Minibinder substitutions against thymidine kinase

The target was thymidine kinase: MASLYFTYSAMNAGKSTSLLQVAHNYEERQQHVLLMTPALDDRAGKGRIASRLGIGRDAVSFTHRTDLAAVVRARYMQQAIDCVLIDEAQFLSEEQVWQLSSLADTDNIPVMCYGIRTDAFGNAFPGSAVLLAIADKLVEMKTICHCGRKATMSLRVDEQGNAIRMGQQIAIGGNDRYVSCCRKHWKEAMGLR

The starting binder was: MKRPEKLTPENVAKVMEEYIEYYKKNSKKKYKQAVSIISDFLSRAKDLSDEGLEFYLDMMEDL

Structure prediction before any mutation:
């Protein structure tokens, strides 16, 4: 019986590499995977998923309103699909997460979603919240805080290393960066207890 | 709220701010979600395609 998986991390580091490795493993066994990604940017090429190592694959892009089950089923009619891999799954709508679950339940197609859990302000992304609630398997990709403890939070910092807090003005195209940290140090940076 | 005629990061941000003000008055939960979405948008805005800009507008509308 096929399962719905959610593999998540505190930030984007390493998750696309993990997704692409799973795709490679299927293809080594002559099994076919369908890679899907939100239609956000063209940096890797339109309809592509790439790792930080520059290794990329063609993918089916989708909008926030695409019927994902319909797309997969239509492609399955042309060629059997042994697994569906979803990148940036935090951007899925609630409806899209349920559509993906029907592929696992009705079509017996494993679905593996990859994404981040929370934003820099500690709020769950809508897609991540639904996946955390209904996925059959949850896989945490572990990263490390500067203190050496497990990093579970994402912190947005300016060029000076100062934390950007909720409500601060954020410039389009600024030089902000993200760091992963444990919840204790995230709270300290955000001025919380 | 009306979609901008010219899709630019600046125009999209203005529309998203209108959604944030609407949700602030009408739903505490949706307000927090909208603030999170615009924050993520601003971190990616220079890299977004026109489809990506519309994706964020869809997310705000679909809250």
């Amino acid at each position: 019986m096929a399962s719905l998986y959610f593999t998540y991390s505190a930030m984007n580091a390493g998750k696309s590499t993990s997704l692409l490795q799973v795709a490679h493993n299927y293809e080594e066994r002559q099994q076919h995977v369908l890679l899907m990604t939100p239609a956000l940017d063209d940096r890797a090429g339109k309809g592509r998923i790439a790792s930080r190592l520059g290794i990329g694959r063609d993918a089916v892009s989708f909008t926030h309103r695409t019927d994902l089950a319909a797309v997969v089923r239509a492609r399955y009619m042309q060629q059997a699909i042994d697994c569906v891999l979803i990148d940036e799954a935090q951007f899925l709508s609630e409806e899209q997460v349920w559509q993906l679950s029907s592929l696992a339940d009705t079509d017996n197609i494993p679905v593996m979603c990859y994404g981040i859990r929370t934003d820099a302000f500690g709020n769950a992304f809508p897609g991540s919240a639904v996946l955390l609630a209904i996925a059959d398997k949850l896989v945490e990709m572990k990263t490390i805080c500067h203190c050496g403890r497990k990093a579970t939070m994402s912190l947005r910092v300016d060029e000076q290393g100062n934390a950007i807090r909720m409500g601060q003005q954020i410039a389009i195209g600024g030089n902000d960066r993200y760091v992963s940290c444990c919840r204790k140090h995230w709270k300290e940076a955000m001025g919380l207890r | 709220m009306k979609r901008p005629e010219k899709l630019t990061p600046e125009n999209v941000a203005k529309v998203m701010e209108e959604y944030i003000e609407y949700y602030k008055k009408n739903s505490k939960k949706k307000y927090k979600q909208a603030v999170s979405i615009i924050s993520d948008f601003l971190s990616r805005a220079k890299d977004l395609s026109d489809e990506g800009l519309e994706f964020y507008l869809d997310m705000m509308e679909d809250l």

All structures were predicted, and every judgment of binding was computed from them rather than measured.

The first variant changed binder Pro9, which rested on target Ile172 from helix 1, to Tyr. By the model, it was less likely to bind than the starting design, which remained the parent sequence. The tyrosine only grazed Ile172, so the compact proline probably fitted that spot better.

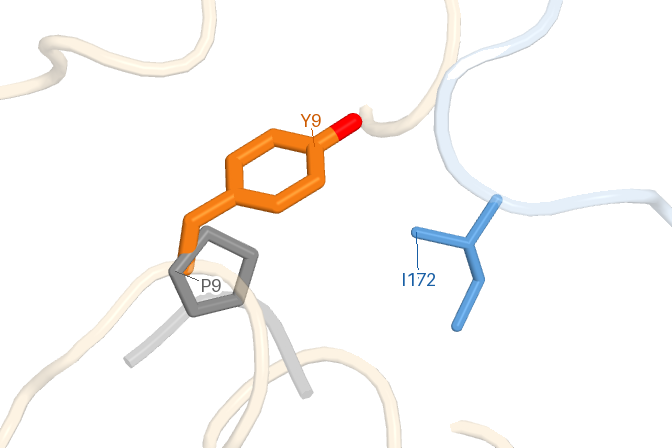
Pro9 to Tyr beside target Ile172, with the old side chain gray, the new one orange and the target blue. These views use one predicted model apiece and draw its polar contacts as dashes; some don't hold up in repeat predictions, and the text doesn't count them.

In binder helix 2, Ser36 to Asn was paired with Asp40 to Tyr. The serine had hydrogen-bonded to target Asp119 and Asn123, and the aspartate had touched target Phe91 and Phe125. Predicted binding became far less likely. Asn36 bonded instead to the backbone of target Ala124, and Tyr40 met both phenylalanines, but binder Arg44 lost Phe91. The added bulk may have crowded this face.

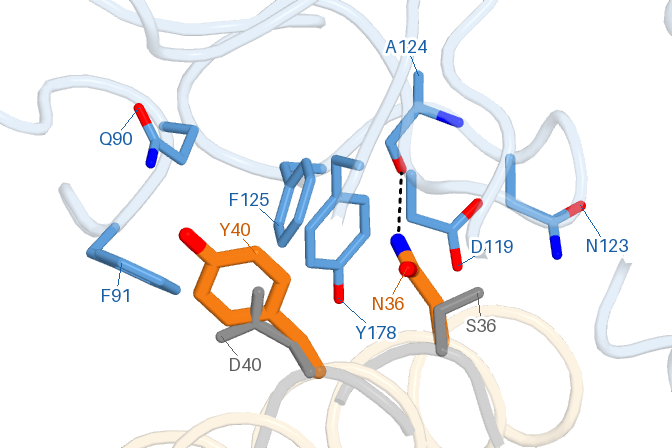
Ser36 to Asn and Asp40 to Tyr near target Phe91, Asp119, Asn123 and Phe125.

Ser43 to Thr and Leu48 to Tyr replaced a hydrogen-bond partner of target Tyr178 and a loop residue lying against target Leu40. The model rated this variant less likely to bind. Thr43 touched target Arg156 and Tyr178 without the hydrogen bond, and Tyr48 hardly reached Leu40. Either loss could have mattered.

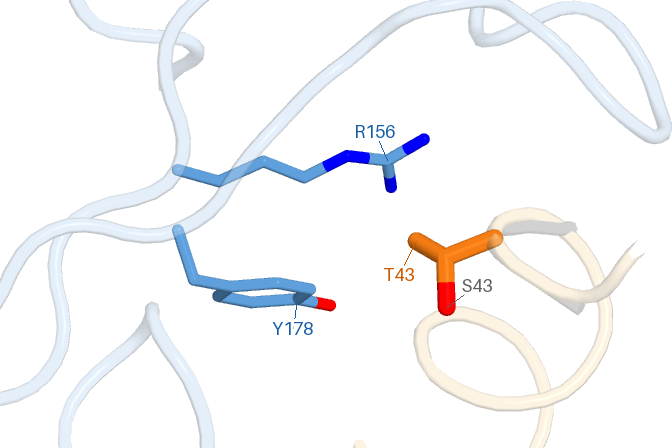
Ser43 to Thr with target Arg156 and Tyr178.

Binder Gln33, in helix 2 and only brushing target Pro126, was changed to Tyr. This variant was more likely to bind, by the model, and became the parent sequence. The ring lay across target Ala124, Phe125, Pro126 and Ala129, and covering that nonpolar patch probably helped in this background.

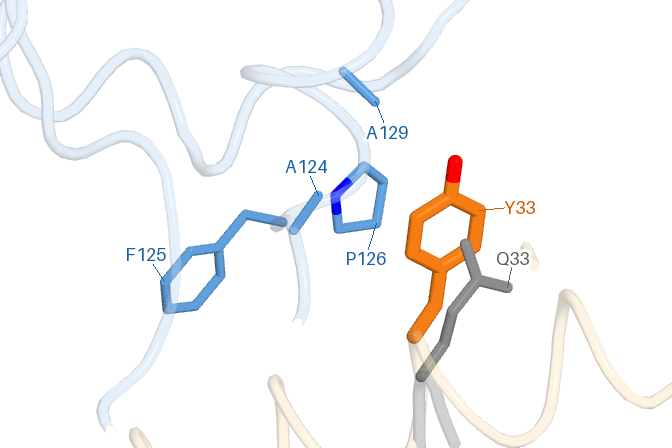
Gln33 to Tyr with target Ala124, Phe125, Pro126 and Ala129.

The next variant combined Tyr33 to Trp, Leu48 to Asn, Gly52 to Glu and Met59 to Leu. On the target, the old residues had met the Pro126 patch, Leu40, the Ala39 backbone, and His64 with Phe91, respectively. Binding was predicted to be much less likely. The binder could not be placed reliably, so no contacts explained the result.

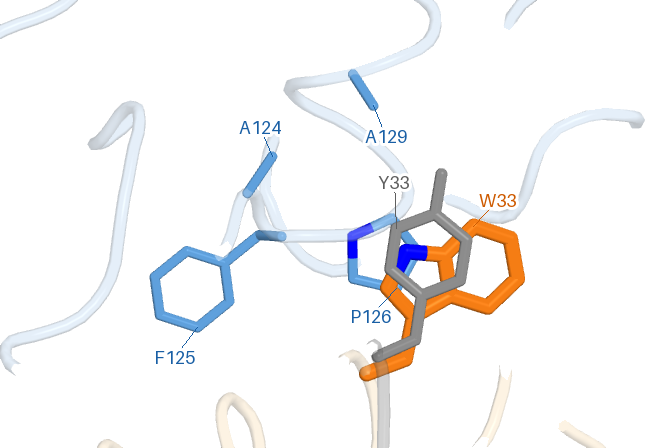
Tyr33 to Trp with target Ala124, Phe125, Pro126 and Ala129.

Ser36 to Ala came with Lys46 to Glu, both in binder helix 2. The serine had hydrogen-bonded to target Asp119 and the Ala124 backbone, while the lysine had touched target Gly173. The model found the pair more likely to bind, and both entered the parent sequence. Ala36 nestled against target Asp119, Asn123 and Phe125, Glu46 added target Ile172, and binder Ile37 reached target Pro126. Alanine's small size and preference for helices may have helped, though neither substitution was tested alone.

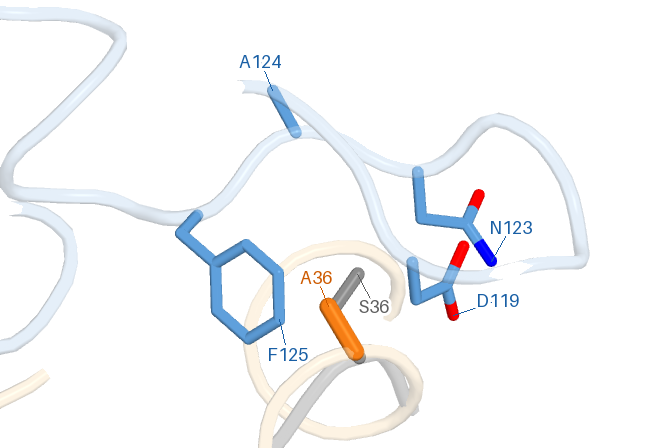
Ser36 to Ala among target Asp119, Asn123, Ala124 and Phe125.

Leu48 to Glu altered the loop contact with target Leu40, and Asp58 to Val replaced a helix 3 residue that touched target His64 and formed a salt bridge with Arg65. The modelled chance of binding fell sharply. No dependable pose emerged, but putting charge beside a leucine and removing it beside an arginine were both plausible costs.

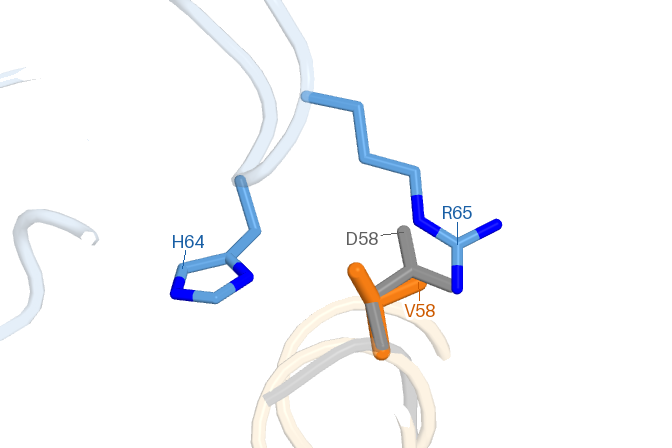
Asp58 to Val, overlaid on the parent's pose, near target His64 and Arg65.

Another variant carried Tyr33 to Asn, Ser43 to Asp, Arg44 to Leu and Phe55 to His. Tyr33 had covered the target's Pro126 patch, Ser43 had touched target Tyr178, and Arg44 had paired with target Glu88. Phe55, in helix 3, had sat among target Pro38, Leu40, Thr63, His64 and Phe91. The result was far less likely to bind, according to the model. Its placement was uncertain, perhaps because nonpolar packing and a salt bridge were given up together.

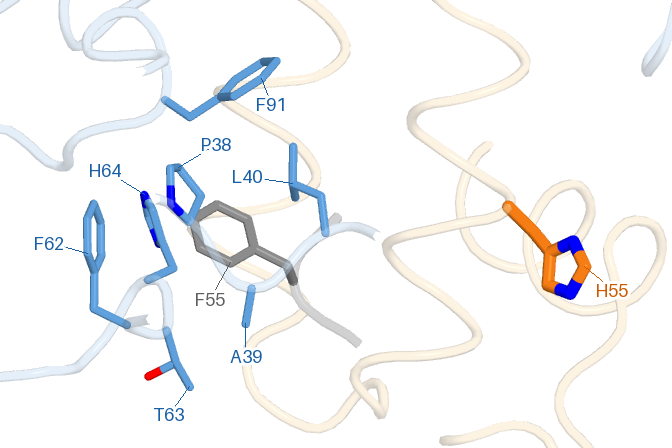
Phe55 to His, overlaid on the parent's pose, among target Pro38, Leu40, His64 and Phe91.

Ser43 to Asp was then made alone, at the contact with target Tyr178. By the model, it was about as likely to bind as the parent sequence, which was retained. Asp43 gained a salt bridge to target Arg156 and a hydrogen bond to Tyr178, while binder Ser39 lost its backbone bond to Arg156. These changes may have offset each other.

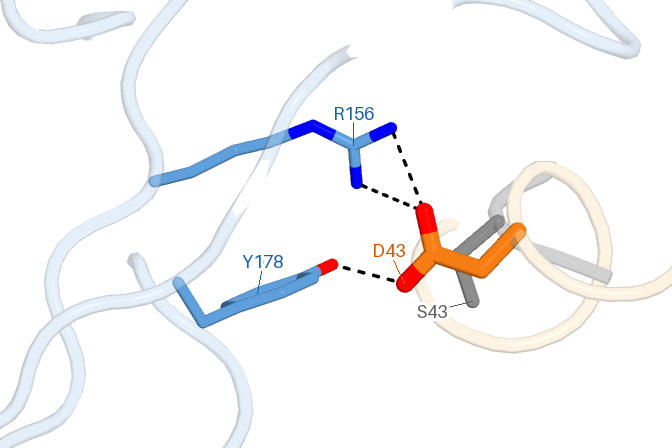
Ser43 to Asp with target Arg156 and Tyr178.

Binder Ile37, which leaned on target Pro126 from helix 2, was changed to Trp. The model judged binding much less likely. The tryptophan met target Phe91 and Phe125 instead, while binder Asp40 lost Phe91 and binder Asp62 lost its hydrogen bond to target His64. The large ring probably disturbed the seating of both helices 2 and 3.

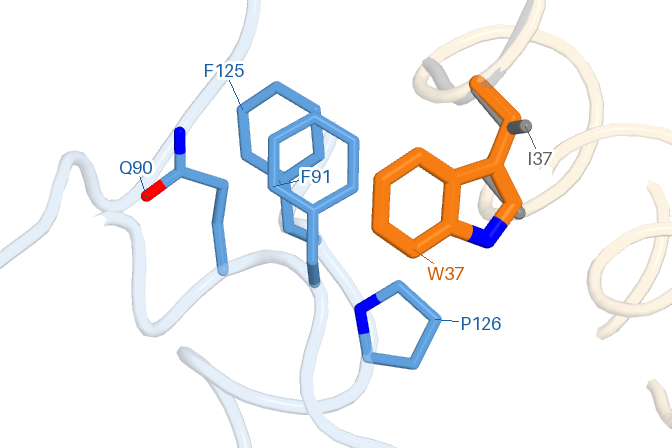
Ile37 to Trp near target Gln90, Phe91, Phe125 and Pro126.

Ala45 to His and Asp62 to Gln followed. The alanine, in helix 2, had scarcely met target Ile172, while the aspartate, in helix 3, had a hydrogen bond to target His64 and a salt bridge to Arg65. This pair came out far less likely to bind in the prediction. His45 reached Ile172 and the backbone of target Gly173, and Gln62 kept His64 but lost the salt bridge. The missing charge or the bulkier histidine could have been responsible.

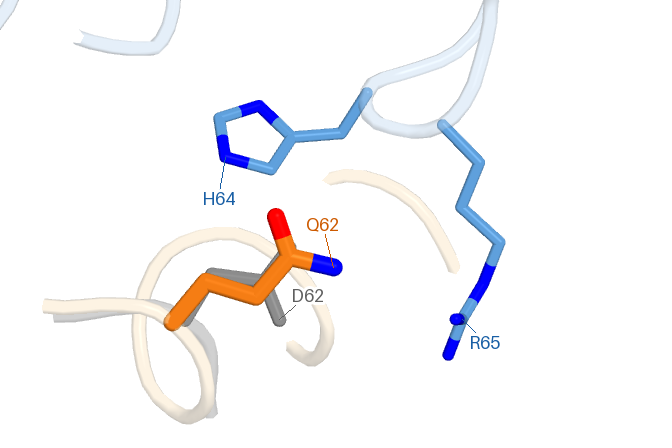
Asp62 to Gln beside target His64 and Arg65.

Glu10 to Arg, Tyr33 to Arg, Phe55 to Leu and Asp58 to Tyr were made together. On the target, the old residues had respectively grazed Ile172, covered the Pro126 patch, filled the site by Leu40 and Phe91, and paired with Arg65. Computed binding was far less likely. With no trustworthy pose, the cause could not be traced.

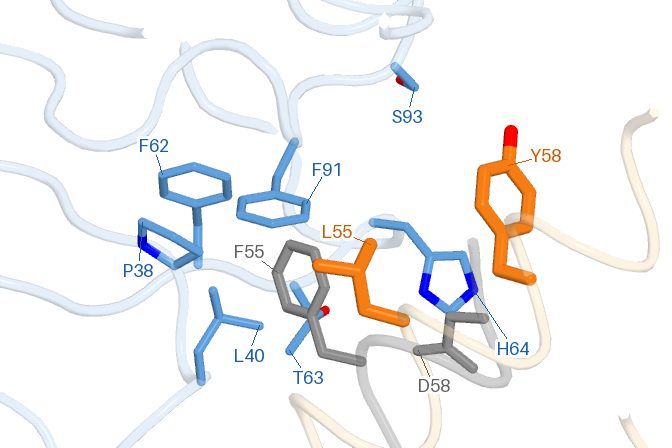
Phe55 to Leu and Asp58 to Tyr near target Pro38, Leu40, His64 and Phe91.

A further variant joined Glu10 to Gln, Ser39 to Glu, Leu42 to Gly and Arg44 to Glu. Glu10 had lain at the edge of target Ile172, Ser39 against target Asp119, Phe121 and Arg156, Leu42 on target Ile170 and Ile172, and Arg44 against target Glu88 and Phe91. The model gave it a much lower chance of binding. Its pose was unresolved, though glycine would remove nonpolar packing and Glu44 might repel Glu88.

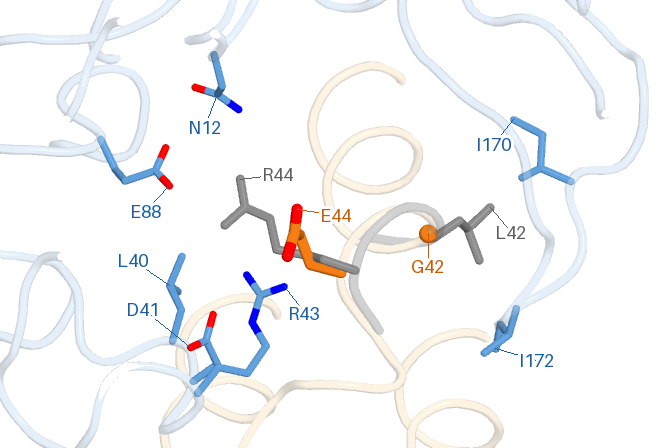
Leu42 to Gly and Arg44 to Glu, overlaid on the parent's pose, near target Glu88, Ile170 and Ile172.

Ala36 to Pro, beside target Asp119, Asn123 and Phe125, accompanied Gly52 to Ala, Glu61 to Asp and Asp62 to Thr. The glycine had a backbone hydrogen bond with target Ala39, and both acids had paired with target Arg65. Binding became much less likely, by the model. Pro36 and Asp61 kept the earlier contacts, but Ala52 lost the backbone bond and Thr62 the salt bridge. Those losses may have contributed, as may strain from proline in a helix.

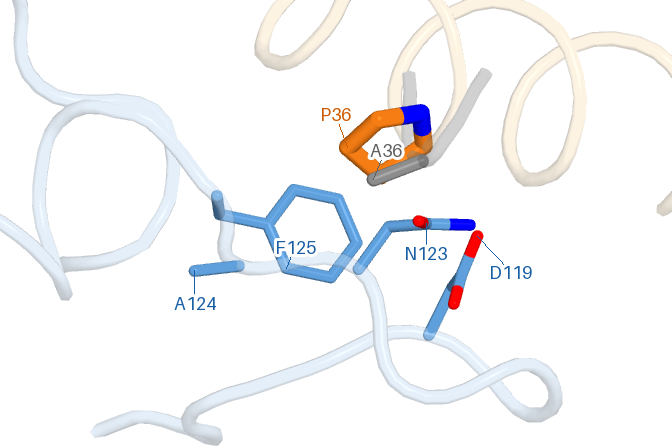
Ala36 to Pro among target Asp119, Asn123, Ala124 and Phe125.

Next came Ala36 to Gly, Ser39 to Asp, Asp58 to Glu and Met59 to Tyr. The first two positions had shared target Asp119, and the other two target His64. The variant was predicted to be less likely to bind. Asp39 formed a salt bridge with target Arg156 and Tyr59 bonded to the backbone of target Gln90, but Gly36 made little contact and Glu58 lost its position's salt bridge to target Arg65. The losses apparently outweighed the gains.

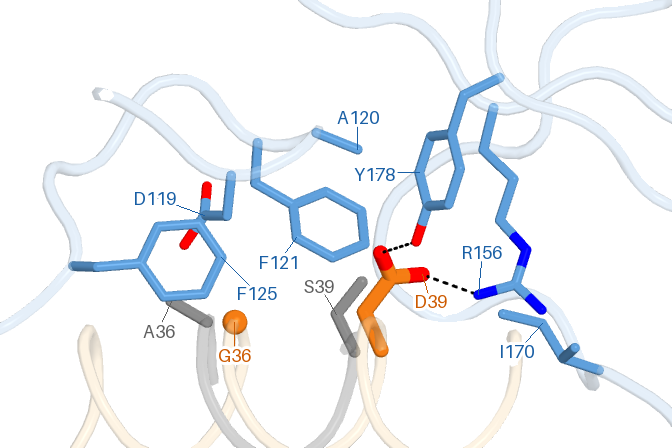
Ala36 to Gly and Ser39 to Asp near target Asp119, Phe121, Phe125 and Arg156.

Glu46 to His, at target Ile172 and Gly173, was combined with Phe55 to Met, in the site lined by target Leu40 and Phe91. The modelled likelihood of binding dropped steeply. His46 added a hydrogen bond to the Ile172 backbone, while Met55 kept its other neighbors but lost Phe91. That aromatic contact may have been important, although the histidine could not be cleared of blame.

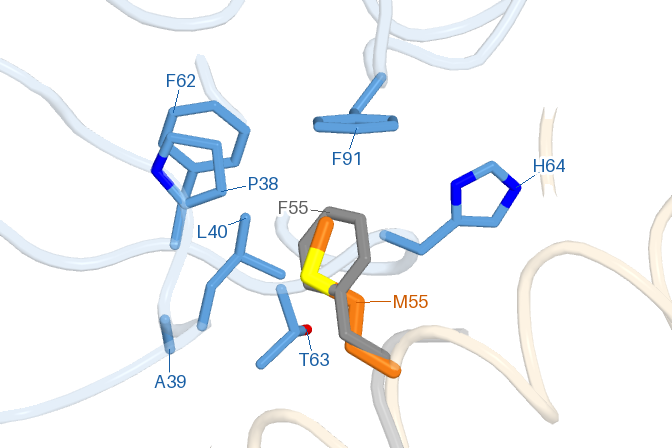
Phe55 to Met among target Pro38, Leu40, Thr63, His64 and Phe91.

Tyr33 to Gln, Asp40 to Ala, Ser43 to Asp and Tyr56 to Phe were tried together. On the target, the old residues had respectively covered the Pro126 patch, touched Phe91 and Phe125, rested on Tyr178, and skimmed Leu40 and Phe91. By the model, this variant was more likely to bind, and it became the parent sequence. Gln33 kept only Pro126, Ala40 retained both phenylalanines, Asp43 bonded to target Arg156 and Tyr178, and Phe56 settled against Leu40 and Phe91. Since Asp43 alone had changed little and Tyr33 had earlier beaten glutamine, removing polar groups at binder positions 40 and 56 was a plausible but unisolated cause.

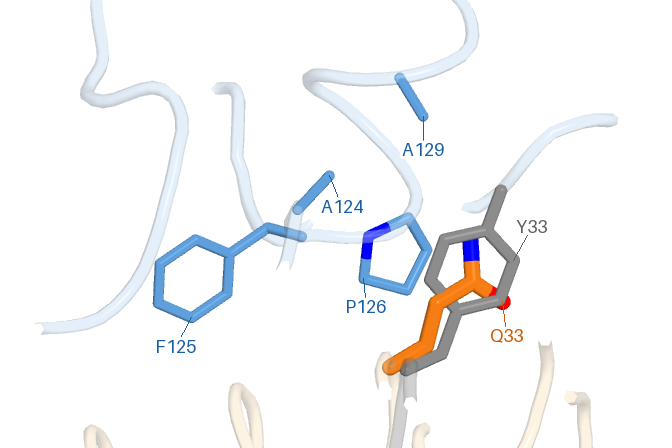
Tyr33 to Gln with target Ala124, Phe125, Pro126 and Ala129.

That variant was the best overall, with a confidently predicted interface, and the model found it far more likely to bind than the start. It carried Ser36 to Ala, Asp40 to Ala, Ser43 to Asp, Lys46 to Glu and Tyr56 to Phe: MKRPEKLTPENVAKVMEEYIEYYKKNSKKKYKQAVAIISAFLDRAEDLSDEGLEFFLDMMEDL

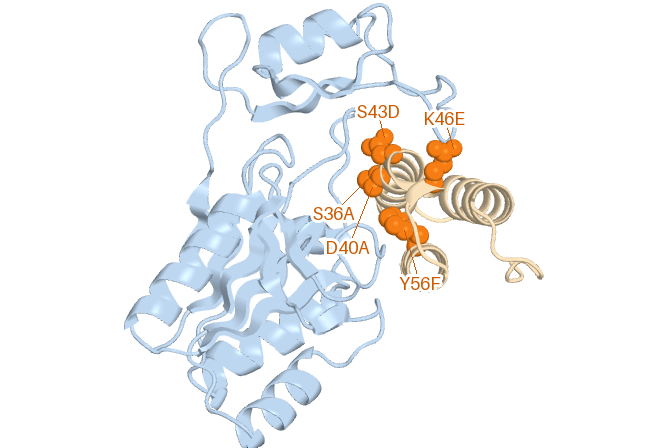
The final complex, with the target pale blue, the binder pale orange and side chains that differ from the start as orange spheres.

The predictions favored a binder whose helices 2 and 3 met target Leu40, Phe91 and Phe125 with nonpolar side chains: small Ala36 and Ala40, and aromatic Phe55 and Phe56. Aliphatic binder residues Ile37, Leu42, Leu48 and Met59 extended that surface, and Gly52 bonded to the target backbone. Tyr33 helped once but was not required.

Around this core, the favored design matched the target's charges, with binder Arg44 facing target Glu88, binder Asp43 facing target Arg156, and binder acids at 58, 61 and 62 facing target Arg65. The predictions disfavored tyrosine at binder position 9 and tryptophan at 37. On the weaker evidence of combined substitutions, they also argued against bulk at 36 or 40, replacing Leu48, Gly52 or Phe55, and removing the charges at 44, 58 or 62.